The target was serine/arginine repetitive matrix protein 1.

Target sequence: MTAADTAERFRAAVEKRELASMEALFTENVRLLSPVKFTPFEGRPMVLGLFGVLLRTFQDFRYIGHFEGAALTSTDDTEQPSEILLFKAAVDGKEIHGIDLLQFDEDGLIKEFTVMVRPMSAVQALGAAVLAGLTEDGMA

Starting minibinder: SENDLFSVDQLVEILKKEKKKHPNASLEYYKRFGRVVMMLVLPAENEEDKKKQKRYGKEFEKELAKLMKKGDMKGVRKLIKKYQDLR

Predicted structure:
Amino acid sequence: MTAADTAERFRAAVEKRELASMEALFTENVRLLSPVKFTPFEGRPMVLGLFGVLLRTFQDFRYIGHFEGAALTSTDDTEQPSEILLFKAAVDGKEIHGIDLLQFDEDGLIKEFTVMVRPMSAVQALGAAVLAGLTEDGMA
Amino acid sequence: SENDLFSVDQLVEILKKEKKKHPNASLEYYKRFGRVVMMLVLPAENEEDKKKQKRYGKEFEKELAKLMKKGDMKGVRKLIKKYQDLR
């Protein structure tokens, strides 16, 4: 599966709110770098659980564009295939403008996922919702 | 720390809101708050931090859960500050 195929499937899973469709798109040791804490969420079960929270947290979520390229991950010393998906949404009435940076292994699976969000009030609303959702779902 | 998204007071307000949503939650449910909140209060940025989390995590989640169940939010604030000092 190519990186482009994986990114397209990921976009479709988000649009359909199909969490189960995301599992096959991630590596076992996937890392998610979140705007709400410095250290990443690690491993497929934790990352899927976080997406379970995110999918029910975001209101009016839509992707508004994408870019393809290559970049270093937080751990690799060579550039990896990468895609940026731009999005808009709302959380608790706060308008969110953000990007999803997807970075792929040699099999085209997502090994690193970075979420960047603006403005500060939106990041704080998202952080509160993530904390609450992880607690409600028994994730830690 | 420069990486803190929330002040101590903001964290306390979030926890108050969660308690209102789950007023009769079990002690085990409130321990979930402790495990999640520990990610923010004493983040593991390196191996030394991971050791601190293992050393203090069970105690923190147990103490937080007791305070949450009692509704003692002043105690929650004090506990968060205490554990942030371990950074």

All structures and effects on binding described here were computational predictions, not measurements.

## Trial 1: Phe6Tyr, Val36Leu, Lys58Leu

Relative to the starting binder, Phe6Tyr, Val36Leu and Lys58Leu made the predicted interaction stronger. In the binder's N-terminal loop, Phe6 had rested against target Gln124, Gly127 and Ala128. Tyr6 stayed against Gln124, and its hydroxyl allowed hydrogen bonds to the backbone of Gln124 and Ala128. On binder helix 2, the longer Leu36 kept valine's hydrophobic contacts with target Leu131 and Leu134 and also reached Ala140. Position 58, in helix 3, had no consistent contact before or after. No substitution could be credited alone, and all three were carried forward into the parent, meaning the best design so far.

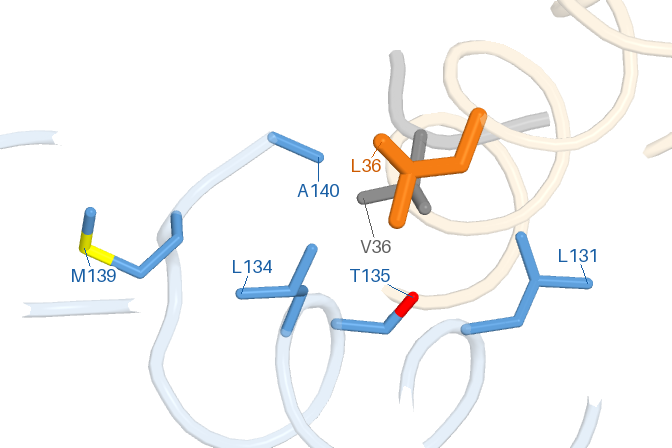
Val36Leu, with the old side chain in gray, the new one in orange, and target Leu131, Leu134, Thr135, Met139 and Ala140 in blue. Each close-up shows one of several predicted models, with close polar atoms joined by dashes; the text counts only contacts that most of the models share.

## Trial 2: Leu5Thr, Ile14Asp, Arg35Trp

With Leu5Thr, Ile14Asp and Arg35Trp, predicted recognition of the target deteriorated sharply. The variant could not be placed reliably, leaving only the parent's contacts as clues. Leu5 had nestled against target Val36, Val123 and Gln124, Ile14 had touched target Ala128, and Arg35 had hydrogen-bonded to the backbone of target Ala140. Putting polar or charged groups at two hydrophobic contacts was a plausible cause, though the bulky tryptophan may have contributed.

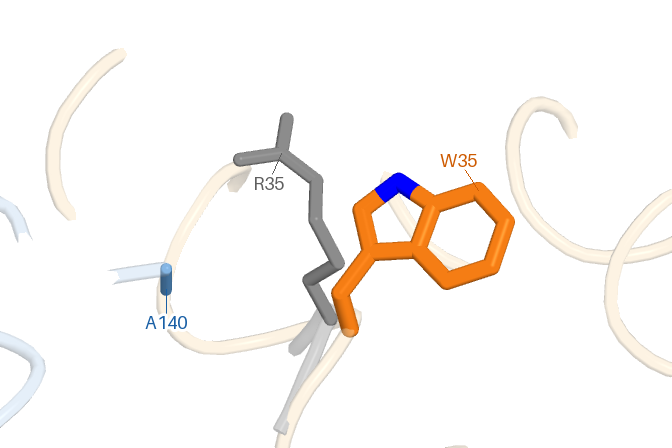
Arg35Trp near target Ala140, with the variant laid onto the parent's pose.

## Trial 3: Val37Met

The sequence containing Val37Met was predicted to bind more tightly. Val37, on binder helix 2, had only grazed target Leu131, whereas methionine settled against it. The longer, flexible side chain probably bridged a gap that valine could not. Nearby, binder Leu36 gained contact with target Thr135, while binder Leu40 eased away from Leu131. Met37 was kept in the new parent.

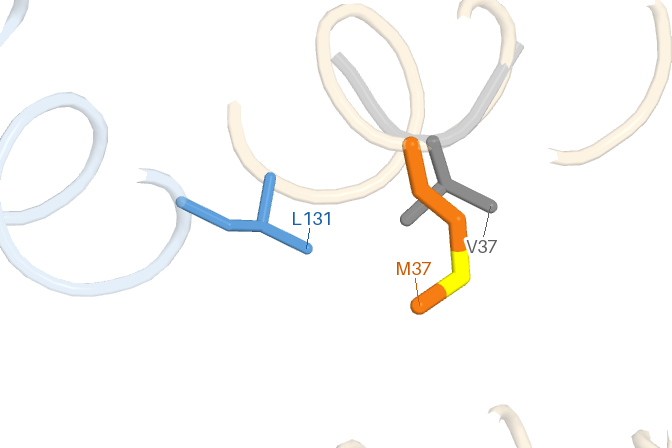
Val37Met beside target Leu131.

## Trial 4: Arg32Lys, Arg35Gly, Ala44Leu

With the parent as the baseline, Arg32Lys, Arg35Gly and Ala44Leu greatly lowered predicted affinity. The two helix 2 arginines had held the target's C-terminal end, with Arg32 hydrogen-bonding to the backbone of Thr135 and Arg35 to that of Ala140. Lys32 only brushed the target, and Gly35 made no lasting contact. In the following loop, Leu44 leaned on target Phe38 and Thr39 more than alanine had, while binder Glu45 lost Phe38. The missing hydrogen bonds likely mattered, and glycine may also have loosened the helix.

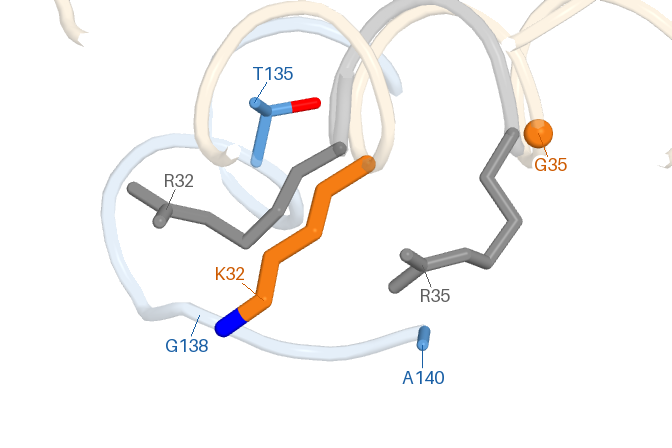
Arg32Lys and Arg35Gly with target Thr135, Gly138 and Ala140.

## Trial 5: Tyr29His

Tyr29His, compared with the parent, was predicted to reduce affinity. Tyr29 on binder helix 2 had lain across target Thr135 and Glu136, but histidine reached only Thr135. The smaller, more polar ring apparently covered the end of this target helix less well.

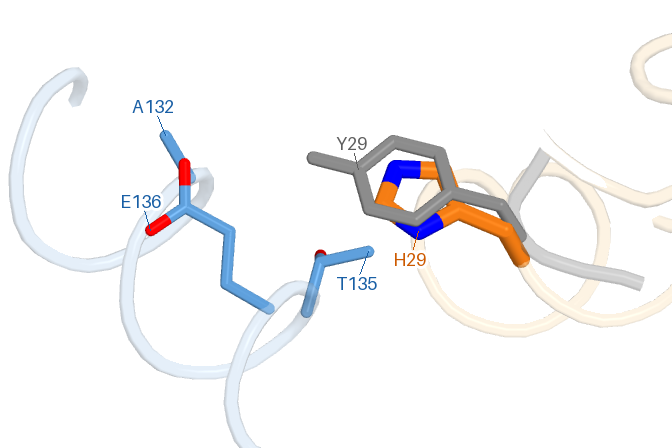
Tyr29His with target Ala132, Thr135 and Glu136.

## Trial 6: Tyr29His, Arg32Glu, Glu45Met

Tyr29His, Arg32Glu and Glu45Met together made the modelled interaction far weaker, and no trustworthy arrangement of the complex emerged. His29 had already been unfavorable alone. Glu32 probably added to the damage, since a carboxylate cannot donate the hydrogen bond that arginine had made to the backbone of target Thr135. The effect of replacing Glu45, which had touched target Phe38, could not be separated out.

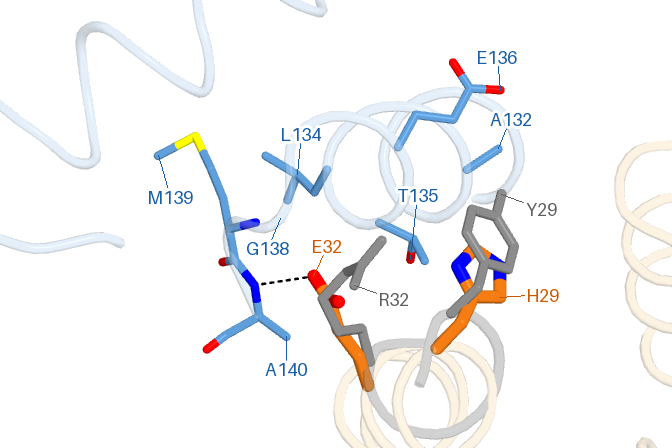
Arg32Glu and Tyr29His with target residues including Thr135, Glu136, Gly138 and Ala140.

## Trial 7: Glu45Lys

After Glu45Lys, predicted recognition continued essentially unaltered. Lysine rested against target Phe38 just as glutamate had, suggesting that the sign of the charge mattered little at this binder loop position. The parent kept Glu45.

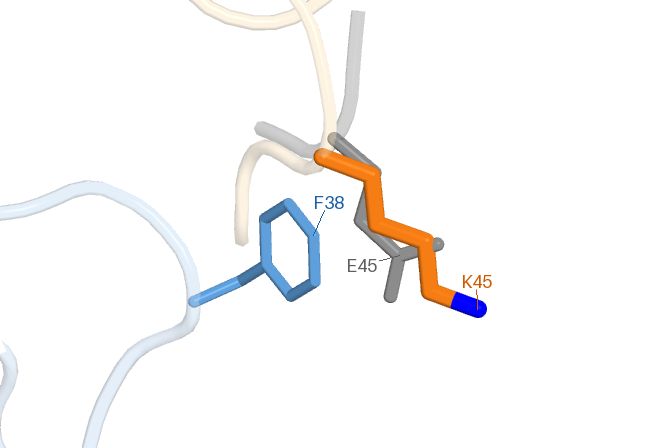
Glu45Lys beside target Phe38.

## Trial 8: Tyr29Arg

The sequence containing Tyr29Arg was predicted to bind much more loosely. Arg29 kept tyrosine's contact with target Thr135 and formed a salt bridge with target Glu136. However, Glu136 lost its salt bridge to binder Lys21 and a hydrogen bond to binder His22, although it also escaped the like charge of binder Glu18. Arginine may simply have displaced existing partners. Together with the histidine result, this suggested that tyrosine's broad ring suited the site better than a more polar group.

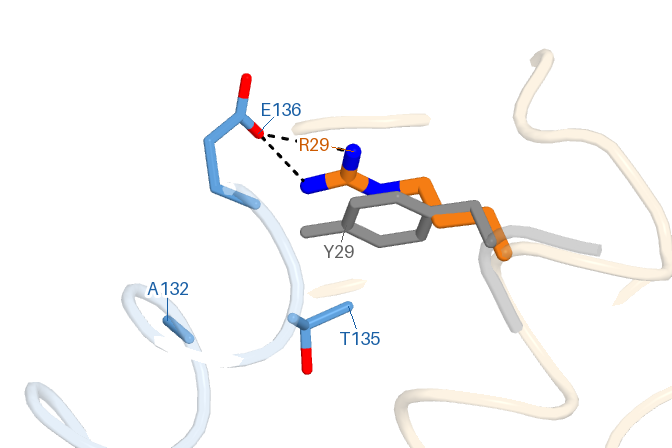
Tyr29Arg with target Ala132, Thr135 and Glu136.

## Trial 9: Arg32Leu, Arg35Lys, Leu40Pro

Against the parent, Arg32Leu, Arg35Lys and Leu40Pro lowered computed affinity steeply, leaving the binder's position uncertain. All three lay in helix 2. Leucine could not reproduce the hydrogen bond from Arg32 to target Thr135, and lysine might not have preserved the one from Arg35 to target Ala140. Leu40 had only skimmed target Val36 and Leu131, so any harm from proline more likely came from distorting the helix.

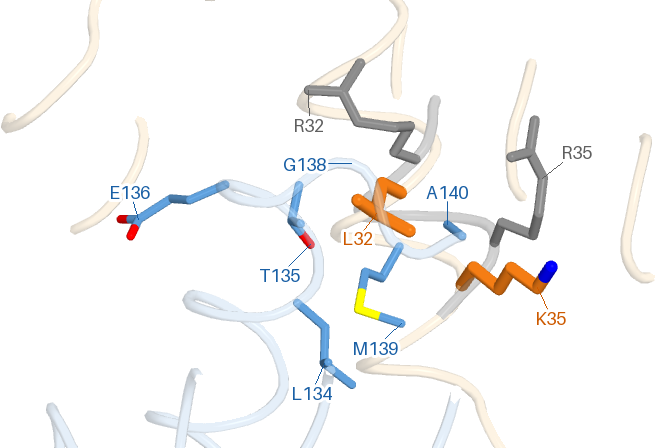
Arg32Leu and Arg35Lys laid onto the parent's pose, near target residues including Thr135, Gly138 and Ala140.

## Trial 10: Leu36Arg

Leu36Arg was predicted to reduce affinity severely, and the variant had no dependable docking geometry. In the parent, Leu36 sat among target Leu131, Leu134, Thr135 and Ala140. This largely nonpolar patch probably could not accommodate a long, charged side chain that is costly to remove from water.

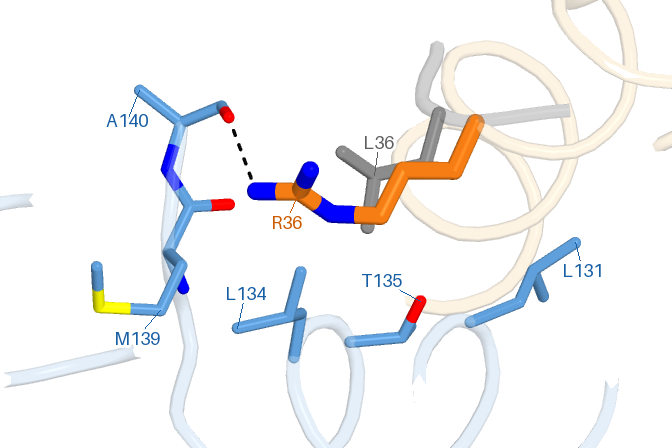
Leu36Arg with target Leu131, Leu134, Thr135, Met139 and Ala140.

## Trial 11: Val41Phe, Tyr56Leu

Relative to the parent, Val41Phe and Tyr56Leu made the predicted interaction stronger. Val41 on binder helix 2 had made no consistent contact, but phenylalanine reached target Gly127 and Leu131. Glycine leaves an open spot on a helix surface, which an aromatic ring can cover well. Binder Leu36 exchanged target Leu131 for Met139, while Arg32 gained packing against target Thr135, Leu40 gained target Lys37 and Glu45 lost target Phe38. Position 56 in helix 3 stayed out of regular contact, making Phe41 the likelier contributor, though it was not tested alone. Both substitutions entered the parent.

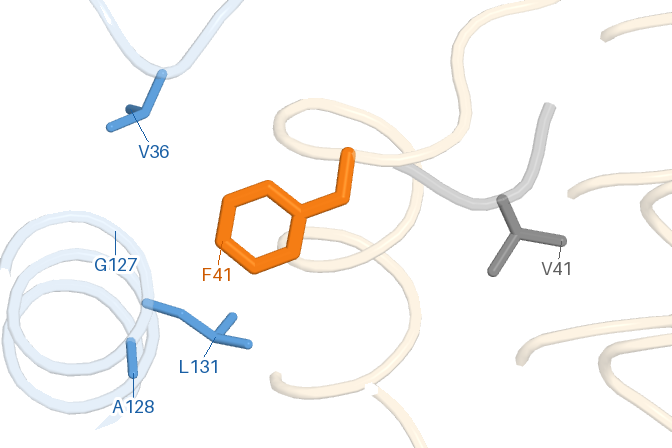
Val41Phe with target Val36, Gly127, Ala128 and Leu131, the old binder laid onto the new pose.

## Trial 12: Tyr6Val, Arg32His

Once Tyr6Val and Arg32His were made, predicted recognition deteriorated greatly. Val6 still touched target Gln124 but lacked tyrosine's hydrogen bonds. His32 stayed against target Thr135, lost Gly138 and Ala140, and hydrogen-bonded to the backbone of Met139 instead of Thr135. Binder Leu36 also lost Met139. Both new side chains were shorter, and reduced reach at either site could have explained the drop.

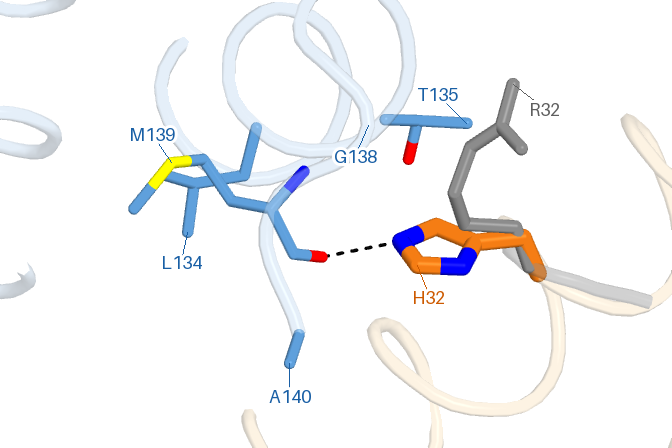
Arg32His with target Leu134, Thr135, Gly138, Met139 and Ala140.

## Trial 13: Glu18Phe, Arg32His, Phe41Ile

The sequence containing Glu18Phe, Arg32His and Phe41Ile was expected to bind far more loosely. On binder helix 1, Phe18 lay against target Ala132 and Thr135, where glutamate had scarcely reached Ala132, but binder Tyr29 lost Thr135. His32 contacted the target's tail broadly this time, yet its hydrogen bond again moved to Met139. Ile41 gave up the ring's contacts with target Gly127 and Leu131. Like valine, this beta-branched residue seemed too short for the site, although its share of the loss was unclear.

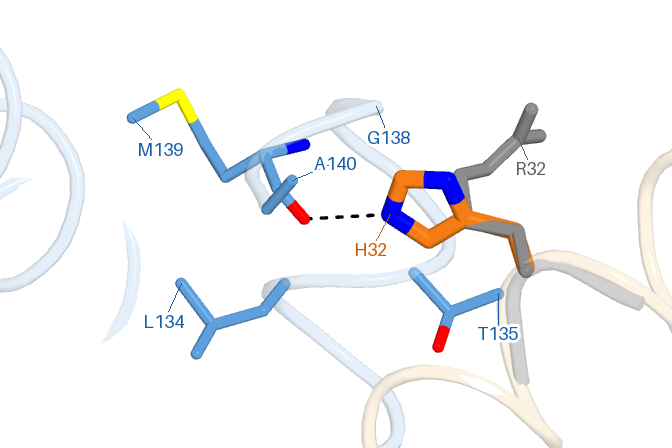
Arg32His in this variant, beside target Leu134, Thr135, Gly138, Met139 and Ala140.

## Trial 14: Leu40Phe

Taking the parent as the baseline, Leu40Phe lowered predicted affinity. Leu40 had contacted the target's Lys37, Phe41 and Leu131, and phenylalanine kept these while adding target Val36 and Val130. Other helix 2 residues lost ground, however: Arg32 its packing against target Thr135, Leu36 its contact with target Met139, and the binder's own Phe41 its contact with target Gly127. The larger ring may have improved its local fit by nudging its neighbors out of theirs.

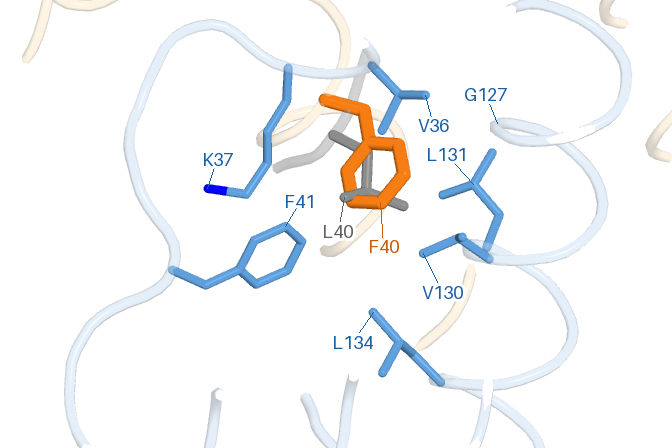
Leu40Phe with target residues including Val36, Lys37, Phe41, Val130 and Leu131.

## Trial 15: Tyr6Phe, Lys31Glu, Met39Trp

Tyr6Phe, Lys31Glu and Met39Trp were predicted to roughly preserve affinity. Phe6 remained against target Gln124 without the hydroxyl's hydrogen bonds. On helix 2, Trp39 engaged target Lys37, Phe41 and Met46, where methionine had made only glancing contact, and position 31 had no regular partner either way. Gains and losses may have cancelled, or each may have been small. The parent was retained.

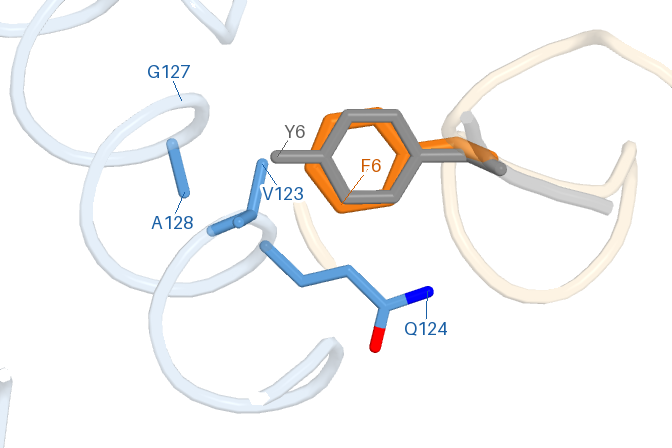
Tyr6Phe with target Val123, Gln124, Gly127 and Ala128.

## Trial 16: Tyr6Arg, Phe33Trp

Tyr6Arg and Phe33Trp made the computed interaction much weaker than the parent's, with no reliable bound structure to inspect. Arginine put a charge where an aromatic ring had met target Gln124, and tryptophan may have been too large for the place Phe33 occupied against target Leu131 and Thr135. Either substitution could have been responsible.

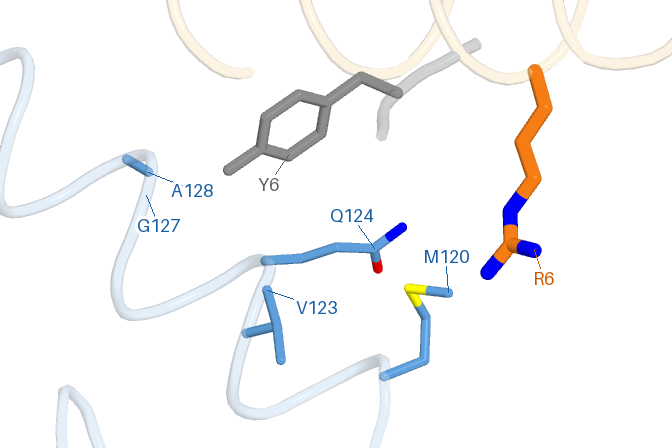
Tyr6Arg laid onto the parent's pose, with target Met120, Val123, Gln124, Gly127 and Ala128.

## Trial 17: Leu5Phe, Phe33Leu

With Leu5Phe and Phe33Leu, predicted recognition deteriorated. Phe5 kept leucine's contacts with target Val123 and Gln124, including the backbone hydrogen bond, but traded target Val36 for Met120. Its neighbor Tyr6 lost the hydrogen bond to target Ala128, hinting at a shifted loop. Leu33 still met target Leu131 and Thr135, though binder Arg32 lost packing against Thr135 and Leu36 lost target Met139. The contacts did not show which substitution cost more.

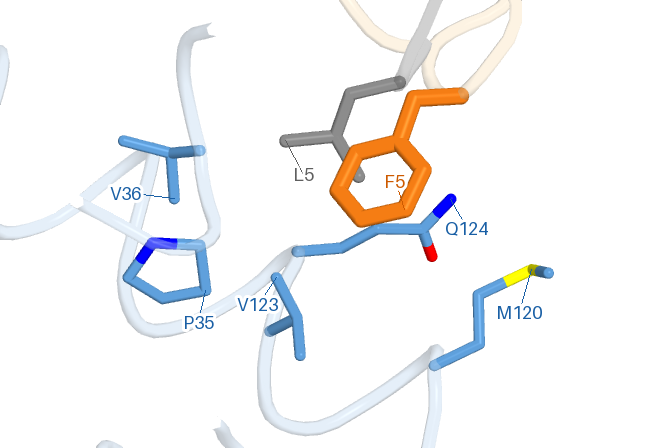
Leu5Phe with target Pro35, Val36, Met120, Val123 and Gln124.

## The final design and what the target favored

The best design came from trial 11 and carried Phe6Tyr, Val36Leu, Val37Met, Val41Phe, Tyr56Leu and Lys58Leu. It was predicted to bind far better than the starting binder, with a confidently modelled interface.

Final sequence: SENDLYSVDQLVEILKKEKKKHPNASLEYYKRFGRLMMMLFLPAENEEDKKKQKRLGLEFEKELAKLMKKGDMKGVRKLIKKYQDLR

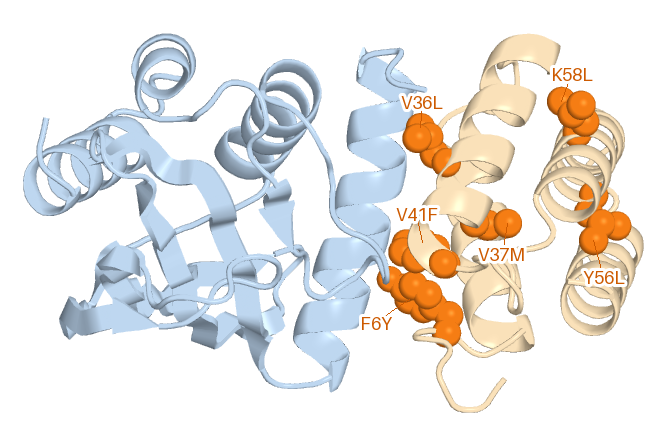
The whole final complex, with the target in pale blue, the binder in pale orange and side chains that differ from the start as orange spheres.

The predictions favored a hydrophobic face on binder helix 2, covering the target helix from Gly127 to Thr135. Phe33, Met37, Leu40 and Phe41 gathered around target Leu131, with Leu36 against target Leu134 and Thr135. Reach appeared useful at binder positions 37 and 41, whereas leucine was preferred to phenylalanine at 40.

At one end of that face, the favored binder had Tyr29 against target Thr135, Arg32 and Arg35 along the target's C-terminal stretch, and Lys21 paired with target Glu136. At the other, it had Leu5 and an aromatic residue at position 6 against target Gln124, with Ile14 on target Ala128. Binder position 45 tolerated a charge reversal.

The clearest things to avoid were arginine at 36, histidine or arginine at 29, and an aromatic ring at 40. Every variant that replaced Arg32 or Arg35 also fared much worse, as did those with polar residues at 5 and 14 or proline in helix 2, though always alongside other substitutions. Overall, the predictions favored filling nonpolar gaps while preserving the polar contacts around them.